# Substitutions in a nanobody against a MazG-like protein

The starting design is a 118-residue nanobody (VHH) that sits against helices and adjoining loops of its target, an NTP pyrophosphohydrolase MazG-like domain-containing protein from Actinomycetes.

Starting nanobody: QVQLQESGGGLVQPGGSLRLSCAASGSTSGIYYMGWYRQVPGKERELVATITNLGATLFADSARGRFTISRGNAKNTVYLQMNNLKPEDTAVYYCWSVKLSVGREETWGQGTQVTVSS

Target: MKPLPPGPLTLAQIQEYVSKMELERGFADSTTVDQALKLAEETGEVCKAVRKSASLSMDPNSRVGELGAELADVLIYVASIANREDIDLGQALRDKELVNEQRTWH

The predicted pose of the binder on its target:
Amino acid sequence: MKPLPPGPLTLAQIQEYVSKMELERGFADSTTVDQALKLAEETGEVCKAVRKSASLSMDPNSRVGELGAELADVLIYVASIANREDIDLGQALRDKELVNEQRTWH
Amino acid sequence: QVQLQESGGGLVQPGGSLRLSCAASGSTSGIYYMGWYRQVPGKERELVATITNLGATLFADSARGRFTISRGNAKNTVYLQMNNLKPEDTAVYYCWSVKLSVGREETWGQGTQVTVSS
Repeated sequence: MKPLPPGPLTLAQIQEYVSKMELERGFADSTTVDQALKLAEETGEVCKAVRKSASLSMDPNSRVGELGAELADVLIYVASIANREDIDLGQALRDKELVNEQRTWH
Repeated sequence: QVQLQESGGGLVQPGGSLRLSCAASGSTSGIYYMGWYRQVPGKERELVATITNLGATLFADSARGRFTISRGNAKNTVYLQMNNLKPEDTAVYYCWSVKLSVGREETWGQGTQVTVSS
């Protein structure tokens, strides 16, 4: 399996990588529903990591990079869902932001 | 419902080549991956190759380096190019597709015979 290239990554490259990773590591049989449940769980891990980061001065063994790892897992689950549903994440974001620009935020 | 139609099987001498085709029709939206299994009588089906809708591929060890898998432009057709065929490649080859949305939905073709014999 080829590693991710160095430097900036596009969303398409991330989706392609996740598709290959899941095939090679045996994760390709989980459904969109299964991945959505894992994504929900992973947001909890992000919350825990944020709390630890906020407490860093009180815990010298805490690692600042822990949040980065949890965010990477979120990104993987998002791509995993998109791949199963044949969604281009970049296009989905563009479309959504056009709608968001028209909304009134209170 | 997805329907799968295989073609391209036949008799070939050792060292020869065959190209199998599989066309998906019906409700093909949401097919995440397609591929090929093969079955020798009296044995379980075994994976030969898989390709995802993003073009990622996986091969069984017995096929690696000799076989390639690809999708057609419309993504509803998958091809298995089999080179340097050996007698142990003799089997019924089944096309297979999977959707993974709400549940896992598998569809299997009827199979096409490949025979490698002198």

All structures and binding outcomes here are computed, and none is measured. Residues are numbered sequentially along each chain, without an antibody numbering scheme.

In the binder's CDR1, Tyr32 hydrogen-bonds to target Glu22, and Tyr33 to target Asp29. CDR2 lies along the target helix that runs through Gln15, Ser19 and Leu23, and also reaches target Asn83. CDR3 pairs its backbone with that of target Thr32, while its Arg104 forms a salt bridge with target Asp29.

Each step alters the baseline, meaning the best design so far, and only an improvement is carried forward.

## Asn53→Arg/Leu58→Asn/Val102→Gly

Do Asn53→Arg/Leu58→Asn/Val102→Gly add up to a gain in affinity?

Prediction: No, they reduce modelled affinity. Arg53 adds a salt bridge to target Asp86, and Asn58 still touches target Leu23, but CDR3 loses backbone hydrogen bonds to target Thr32. A flexible Gly102 may loosen that loop, although the three effects cannot be separated.

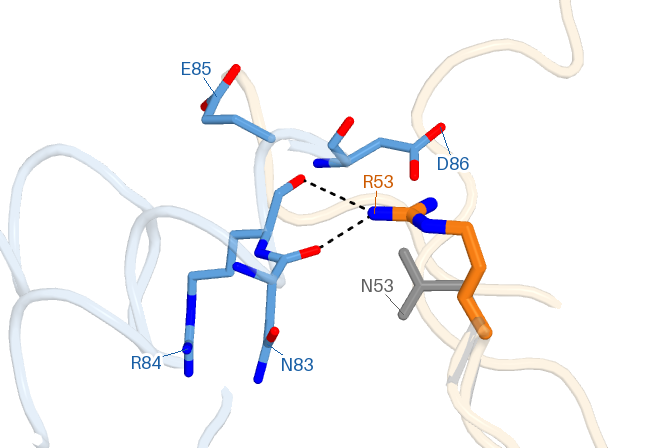
Asn53→Arg beside target Asn83, Arg84, Glu85 and Asp86, with the old side chain gray, the new one orange and target residues blue. These views use one predicted model apiece and draw its polar contacts as dashes; the text follows the consensus of the predictions, so the two can differ.

## Asn53→Gln

What is the net effect on binding of Asn53→Gln?

Prediction: Essentially none is computed, so the baseline stays. Either amide hydrogen-bonds to the backbone of target Asn83, which suggests that the extra length offers little.

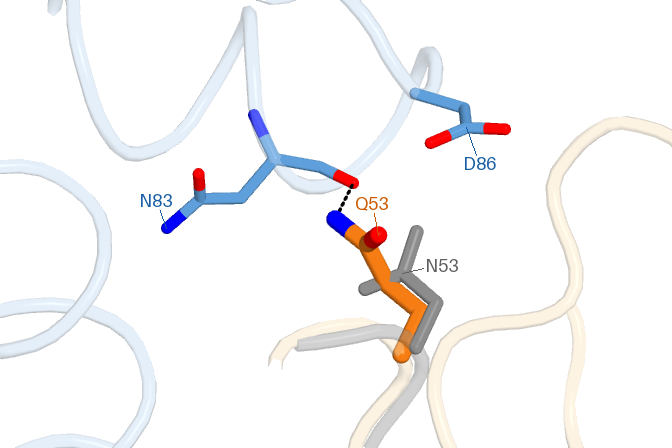
Asn53→Gln near target Asn83 and Asp86.

## Leu54→Gly/Ala56→Asn/Ser101→Thr

What happens to binding with Leu54→Gly/Ala56→Asn/Ser101→Thr?

Prediction: It is expected to weaken. Gly54 gives up leucine's packing against target Gln15, Ser19 and Asn83, and Thr101 lacks serine's hydrogen bond to target Glu85. New hydrogen bonds from Asn56 to the target helix apparently fail to compensate, but no single substitution can be blamed.

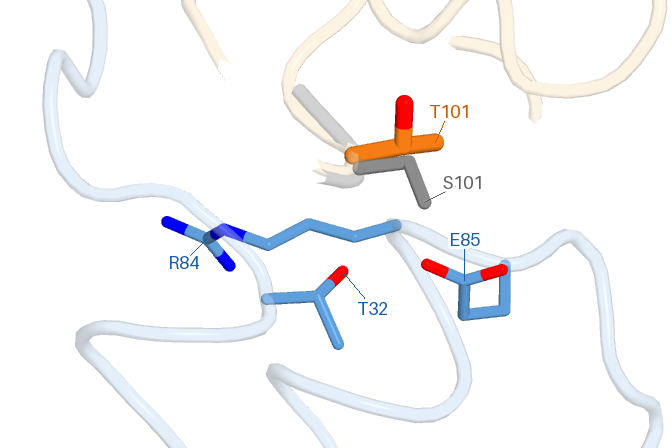
Ser101→Thr with target Thr32, Arg84 and Glu85.

## Gly30→Arg

What is Gly30→Arg likely to do to binding?

Prediction: Enhance it, in the model, and Arg30 joins the baseline. The CDR1 glycine only grazes target Arg84, whereas arginine lies against target Glu85 and forms a salt bridge with it. A long, positive side chain plausibly suits this acidic spot. Binder Leu47 and Thr50 also gain contact with target Phe27.

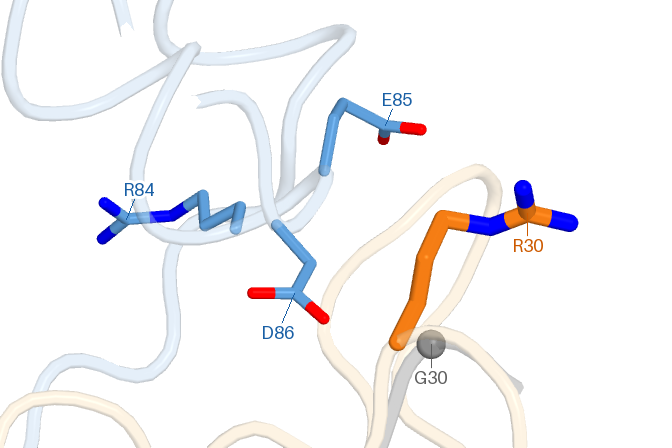
Gly30→Arg beside target Arg84, Glu85 and Asp86.

## Ser101→Tyr

Is Ser101→Tyr a gain-of-affinity substitution?

Prediction: No, computed affinity falls. This CDR3 position keeps its backbone pairing with target Thr32, but the ring rests against target Glu85 where serine made a hydrogen bond. The small hydroxyl seems the better partner for that carboxylate.

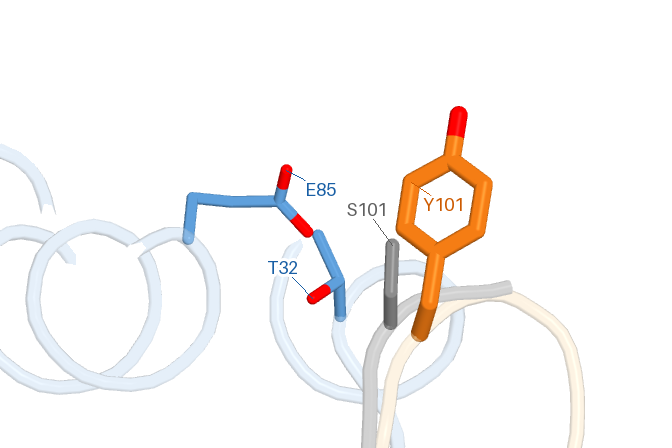
Ser101→Tyr with target Thr32 and Glu85.

## Leu54→Gln

What is the net effect of altering the baseline by Leu54→Gln?

Prediction: A net gain in modelled binding, so Gln54 is kept. In CDR2, glutamine preserves leucine's contacts with target Gln15, Ser19 and Asn83, reaches Glu16, and hydrogen-bonds to Asn83. This polar surface probably favors a side chain that both fills the space and offers an amide.

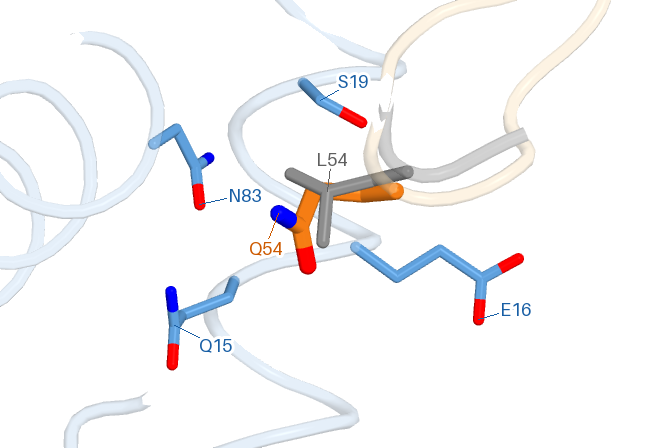
Leu54→Gln among target Gln15, Glu16, Ser19 and Asn83.

## Ser29→Arg

What happens to binding if we choose Ser29→Arg?

Prediction: It is roughly unchanged in the model, and the baseline stands. Neither residue makes a lasting contact from this CDR1 position, so the added charge seems to have no partner.

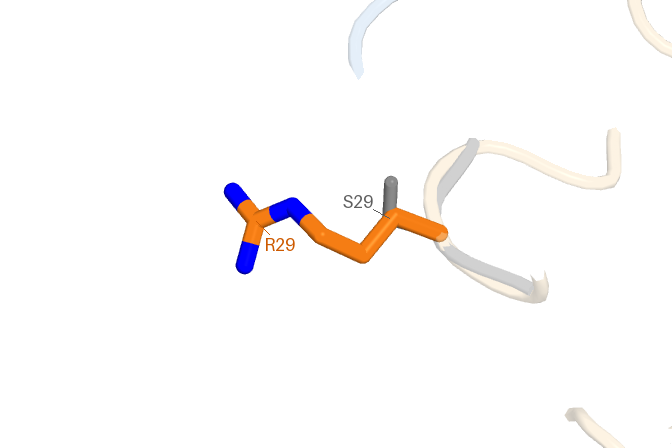
Ser29→Arg, with no target residue close enough to draw.

## Tyr32→Leu

What is Tyr32→Leu likely to do to binding?

Prediction: It is expected to diminish it. Leucine touches target Asn83 and Arg84 but loses tyrosine's hydrogen bond to target Glu22 and its contact with Ser19. Binder Tyr33 and Leu47 also let go of target Phe27. Hydrophobic bulk alone appears insufficient here.

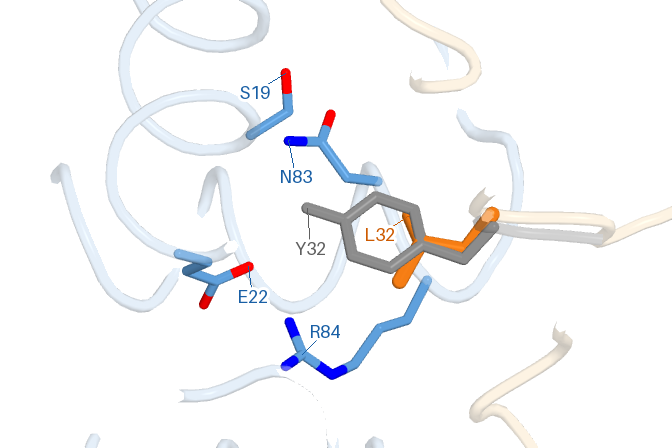
Tyr32→Leu with target Ser19, Glu22, Asn83 and Arg84.

## Lys99→Arg

Does Lys99→Arg bring a gain in affinity?

Prediction: No, computed affinity is about the same, and Lys99 stays. The swap preserves the charge at a CDR3 position where neither side chain steadily engages the target.

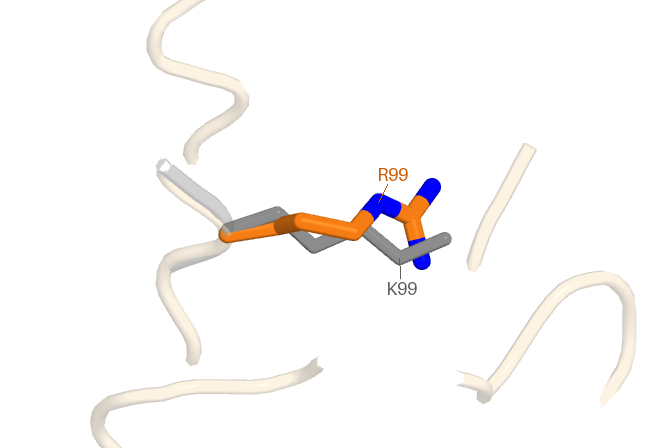
Lys99→Arg, with no target residue near enough to show.

## Tyr32→Lys

What is the net effect on binding of Tyr32→Lys?

Prediction: A large loss in modelled binding. Lysine could in principle pair with target Glu22, but it lies against target Asn83 and Arg84, and the Glu22 hydrogen bond disappears. Binder contacts with target Phe27 are lost too. Placing a positive charge beside Arg84 may explain why lysine fares worse than leucine.

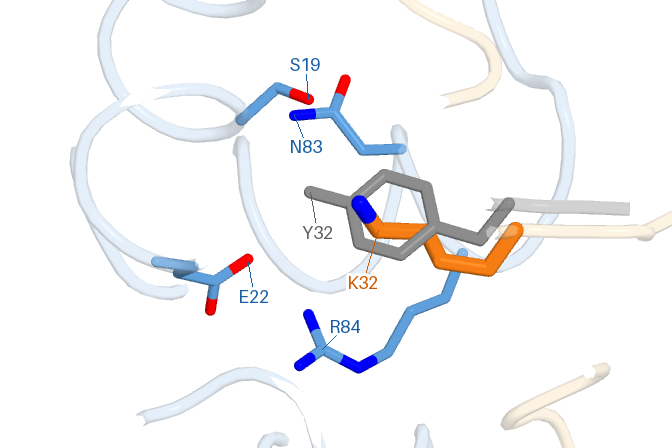
Tyr32→Lys among target Ser19, Glu22, Asn83 and Arg84.

## Arg30→Trp

What happens to binding with Arg30→Trp?

Prediction: Computed binding gets weaker. Tryptophan still leans on target Glu85 and hydrogen-bonds to its backbone, but cannot form the salt bridge. This supports the inference that arginine's charge matters in addition to its size.

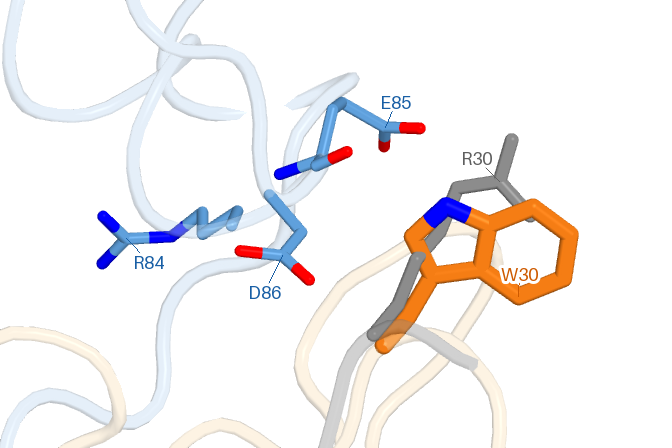
Arg30→Trp beside target Arg84, Glu85 and Asp86.

## Arg104→Ala

What is Arg104→Ala likely to do to binding?

Prediction: Diminish it, according to the model. In this baseline Arg104 only brushes target Asp29 and Thr31, as does alanine, so the contacts do not explain the loss. Attraction to Asp29, seen as a salt bridge in the starting design, may still contribute.

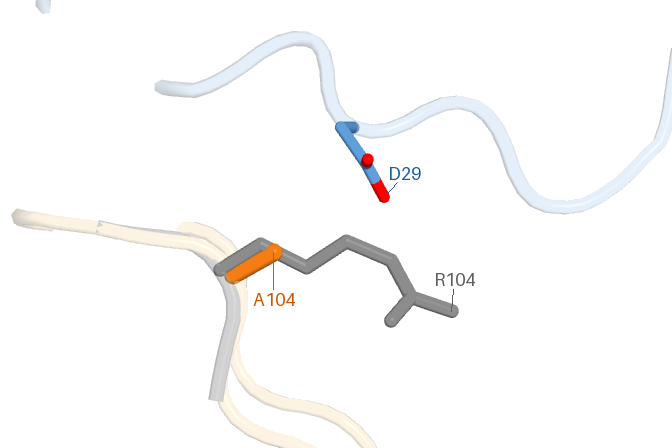
Arg104→Ala near target Asp29.

## Arg30→Lys/Tyr33→Asp/Gly103→Phe

Is Arg30→Lys/Tyr33→Asp/Gly103→Phe a gain-of-affinity combination?

Prediction: No, expected affinity drops sharply. The variant cannot be placed reliably on the target, so its contacts are unknown. In the baseline, Arg30 pairs with target Glu85, Tyr33 covers target Leu23 and Phe27, and Gly103 skims target Thr31. An aspartate facing the hydrophobic Leu23 and Phe27 could be costly, but either other substitution may share the blame.

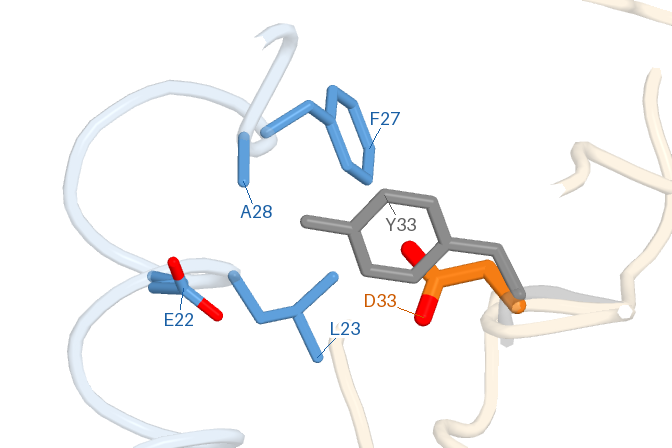
Tyr33→Asp, laid onto the baseline's pose, with target Glu22, Leu23, Phe27 and Ala28.

## Ser29→Arg/Tyr33→Phe/Val98→Leu

What is the net effect of altering the baseline by Ser29→Arg/Tyr33→Phe/Val98→Leu?

Prediction: A net gain in computed binding, and all three are carried forward. Phe33 packs against target Glu22 and Leu23, giving up tyrosine's contact with Phe27 and its hydrogen bond to the Ala28 backbone. In CDR3, Leu98 reaches target Ala28, where valine had no stable contact. Binder Tyr32 also gains a hydrogen bond to target Asn83.

Arg29 still has no steady partner and was neutral alone, so the benefit probably comes from Phe33, Leu98 or both.

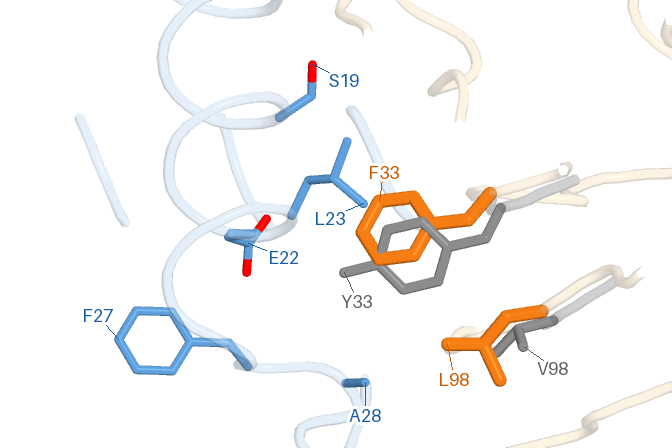
Tyr33→Phe/Val98→Leu with target Ser19, Glu22, Leu23, Phe27 and Ala28.

## Tyr32→Ser

What happens to binding if we choose Tyr32→Ser?

Prediction: It becomes far weaker in the model. Tyrosine packs against target Ser19, Asn83 and Arg84 and hydrogen-bonds to Glu22 and Asn83, while serine scarcely reaches Arg84. The salt bridge from binder framework Lys75 to target Asp86 also goes. A hydroxyl seems of little use without the ring to position it.

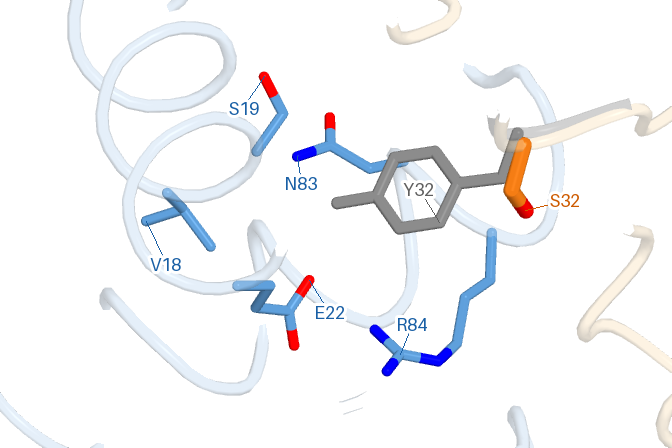
Tyr32→Ser with target Val18, Ser19, Glu22, Asn83 and Arg84.

## Leu98→Phe

What is Leu98→Phe likely to do to binding?

Prediction: It is expected to weaken it. The ring contacts target Phe27 in place of Ala28, and binder Ser101 loses its hydrogen bond to target Glu85 while gaining a backbone one to Thr32. The larger side chain may shift CDR3 unfavorably.

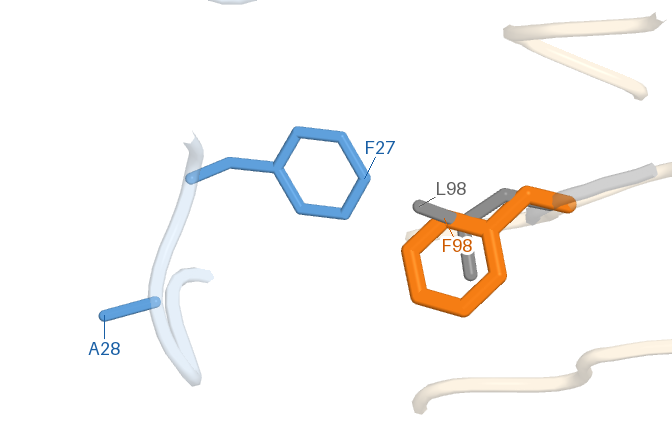
Leu98→Phe beside target Phe27 and Ala28.

## Tyr32→Phe

Is Tyr32→Phe a gain-of-affinity substitution?

Prediction: No, it lowers modelled affinity. The ring keeps its packing, but the hydrogen bonds to target Glu22 and Asn83 vanish, as does the one between binder Gln54 and target Asn83. Since only the hydroxyl is removed, that group appears to contribute in its own right.

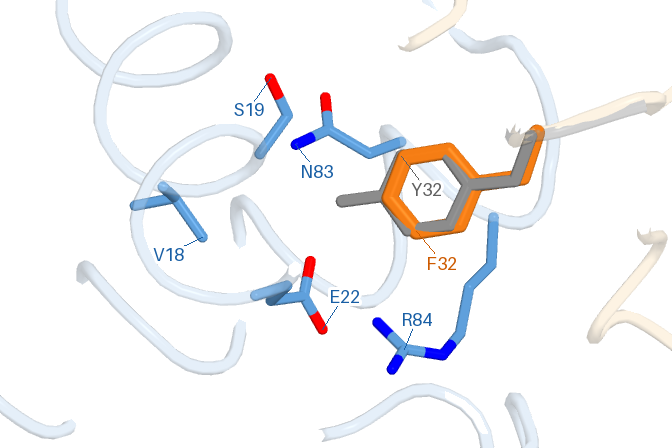
Tyr32→Phe among target Val18, Ser19, Glu22, Asn83 and Arg84.

## The resulting design

The best design carries Ser29→Arg/Gly30→Arg/Tyr33→Phe/Leu54→Gln/Val98→Leu. It is predicted to bind far better than the start, and its interface is modelled with confidence.

Final nanobody: QVQLQESGGGLVQPGGSLRLSCAASGSTRRIYFMGWYRQVPGKERELVATITNQGATLFADSARGRFTISRGNAKNTVYLQMNNLKPEDTAVYYCWSLKLSVGREETWGQGTQVTVSS

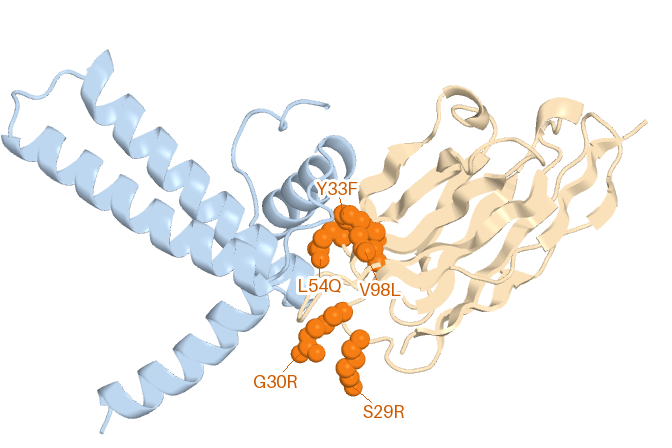
The whole final complex, with the target pale blue, the binder pale orange and side chains that differ from the start as orange spheres.

## What this target wants from a binder

The predictions most clearly favor tyrosine at binder position 32, with its ring against target Ser19, Asn83 and Arg84 and hydrogen bonds to Glu22 and Asn83. Phenylalanine and leucine fall short, and lysine and serine fall far short.

They also favor positive charges within reach of the target's acidic residues: binder Arg30 at Glu85 and Arg104 at Asp29. Binder Lys75 pairs with target Asp86 as well, though no step tests it. The polar surfaces suit hydrogen-bonding partners, namely Gln54 at target Asn83 and a small Ser101 at target Glu85, while position 53 accepts either amide. Near target Leu23 and Ala28, the nonpolar Phe33 and Leu98 are favored in combination.

The predictions argue against replacing Tyr32, removing the charge at binder positions 30 or 104, and placing aromatic bulk at 98 or 101. They also suggest, less directly, preserving CDR3's backbone pairing with target Thr32. Arginine at positions without a target partner, such as 29 or 99, brings no expected benefit on its own.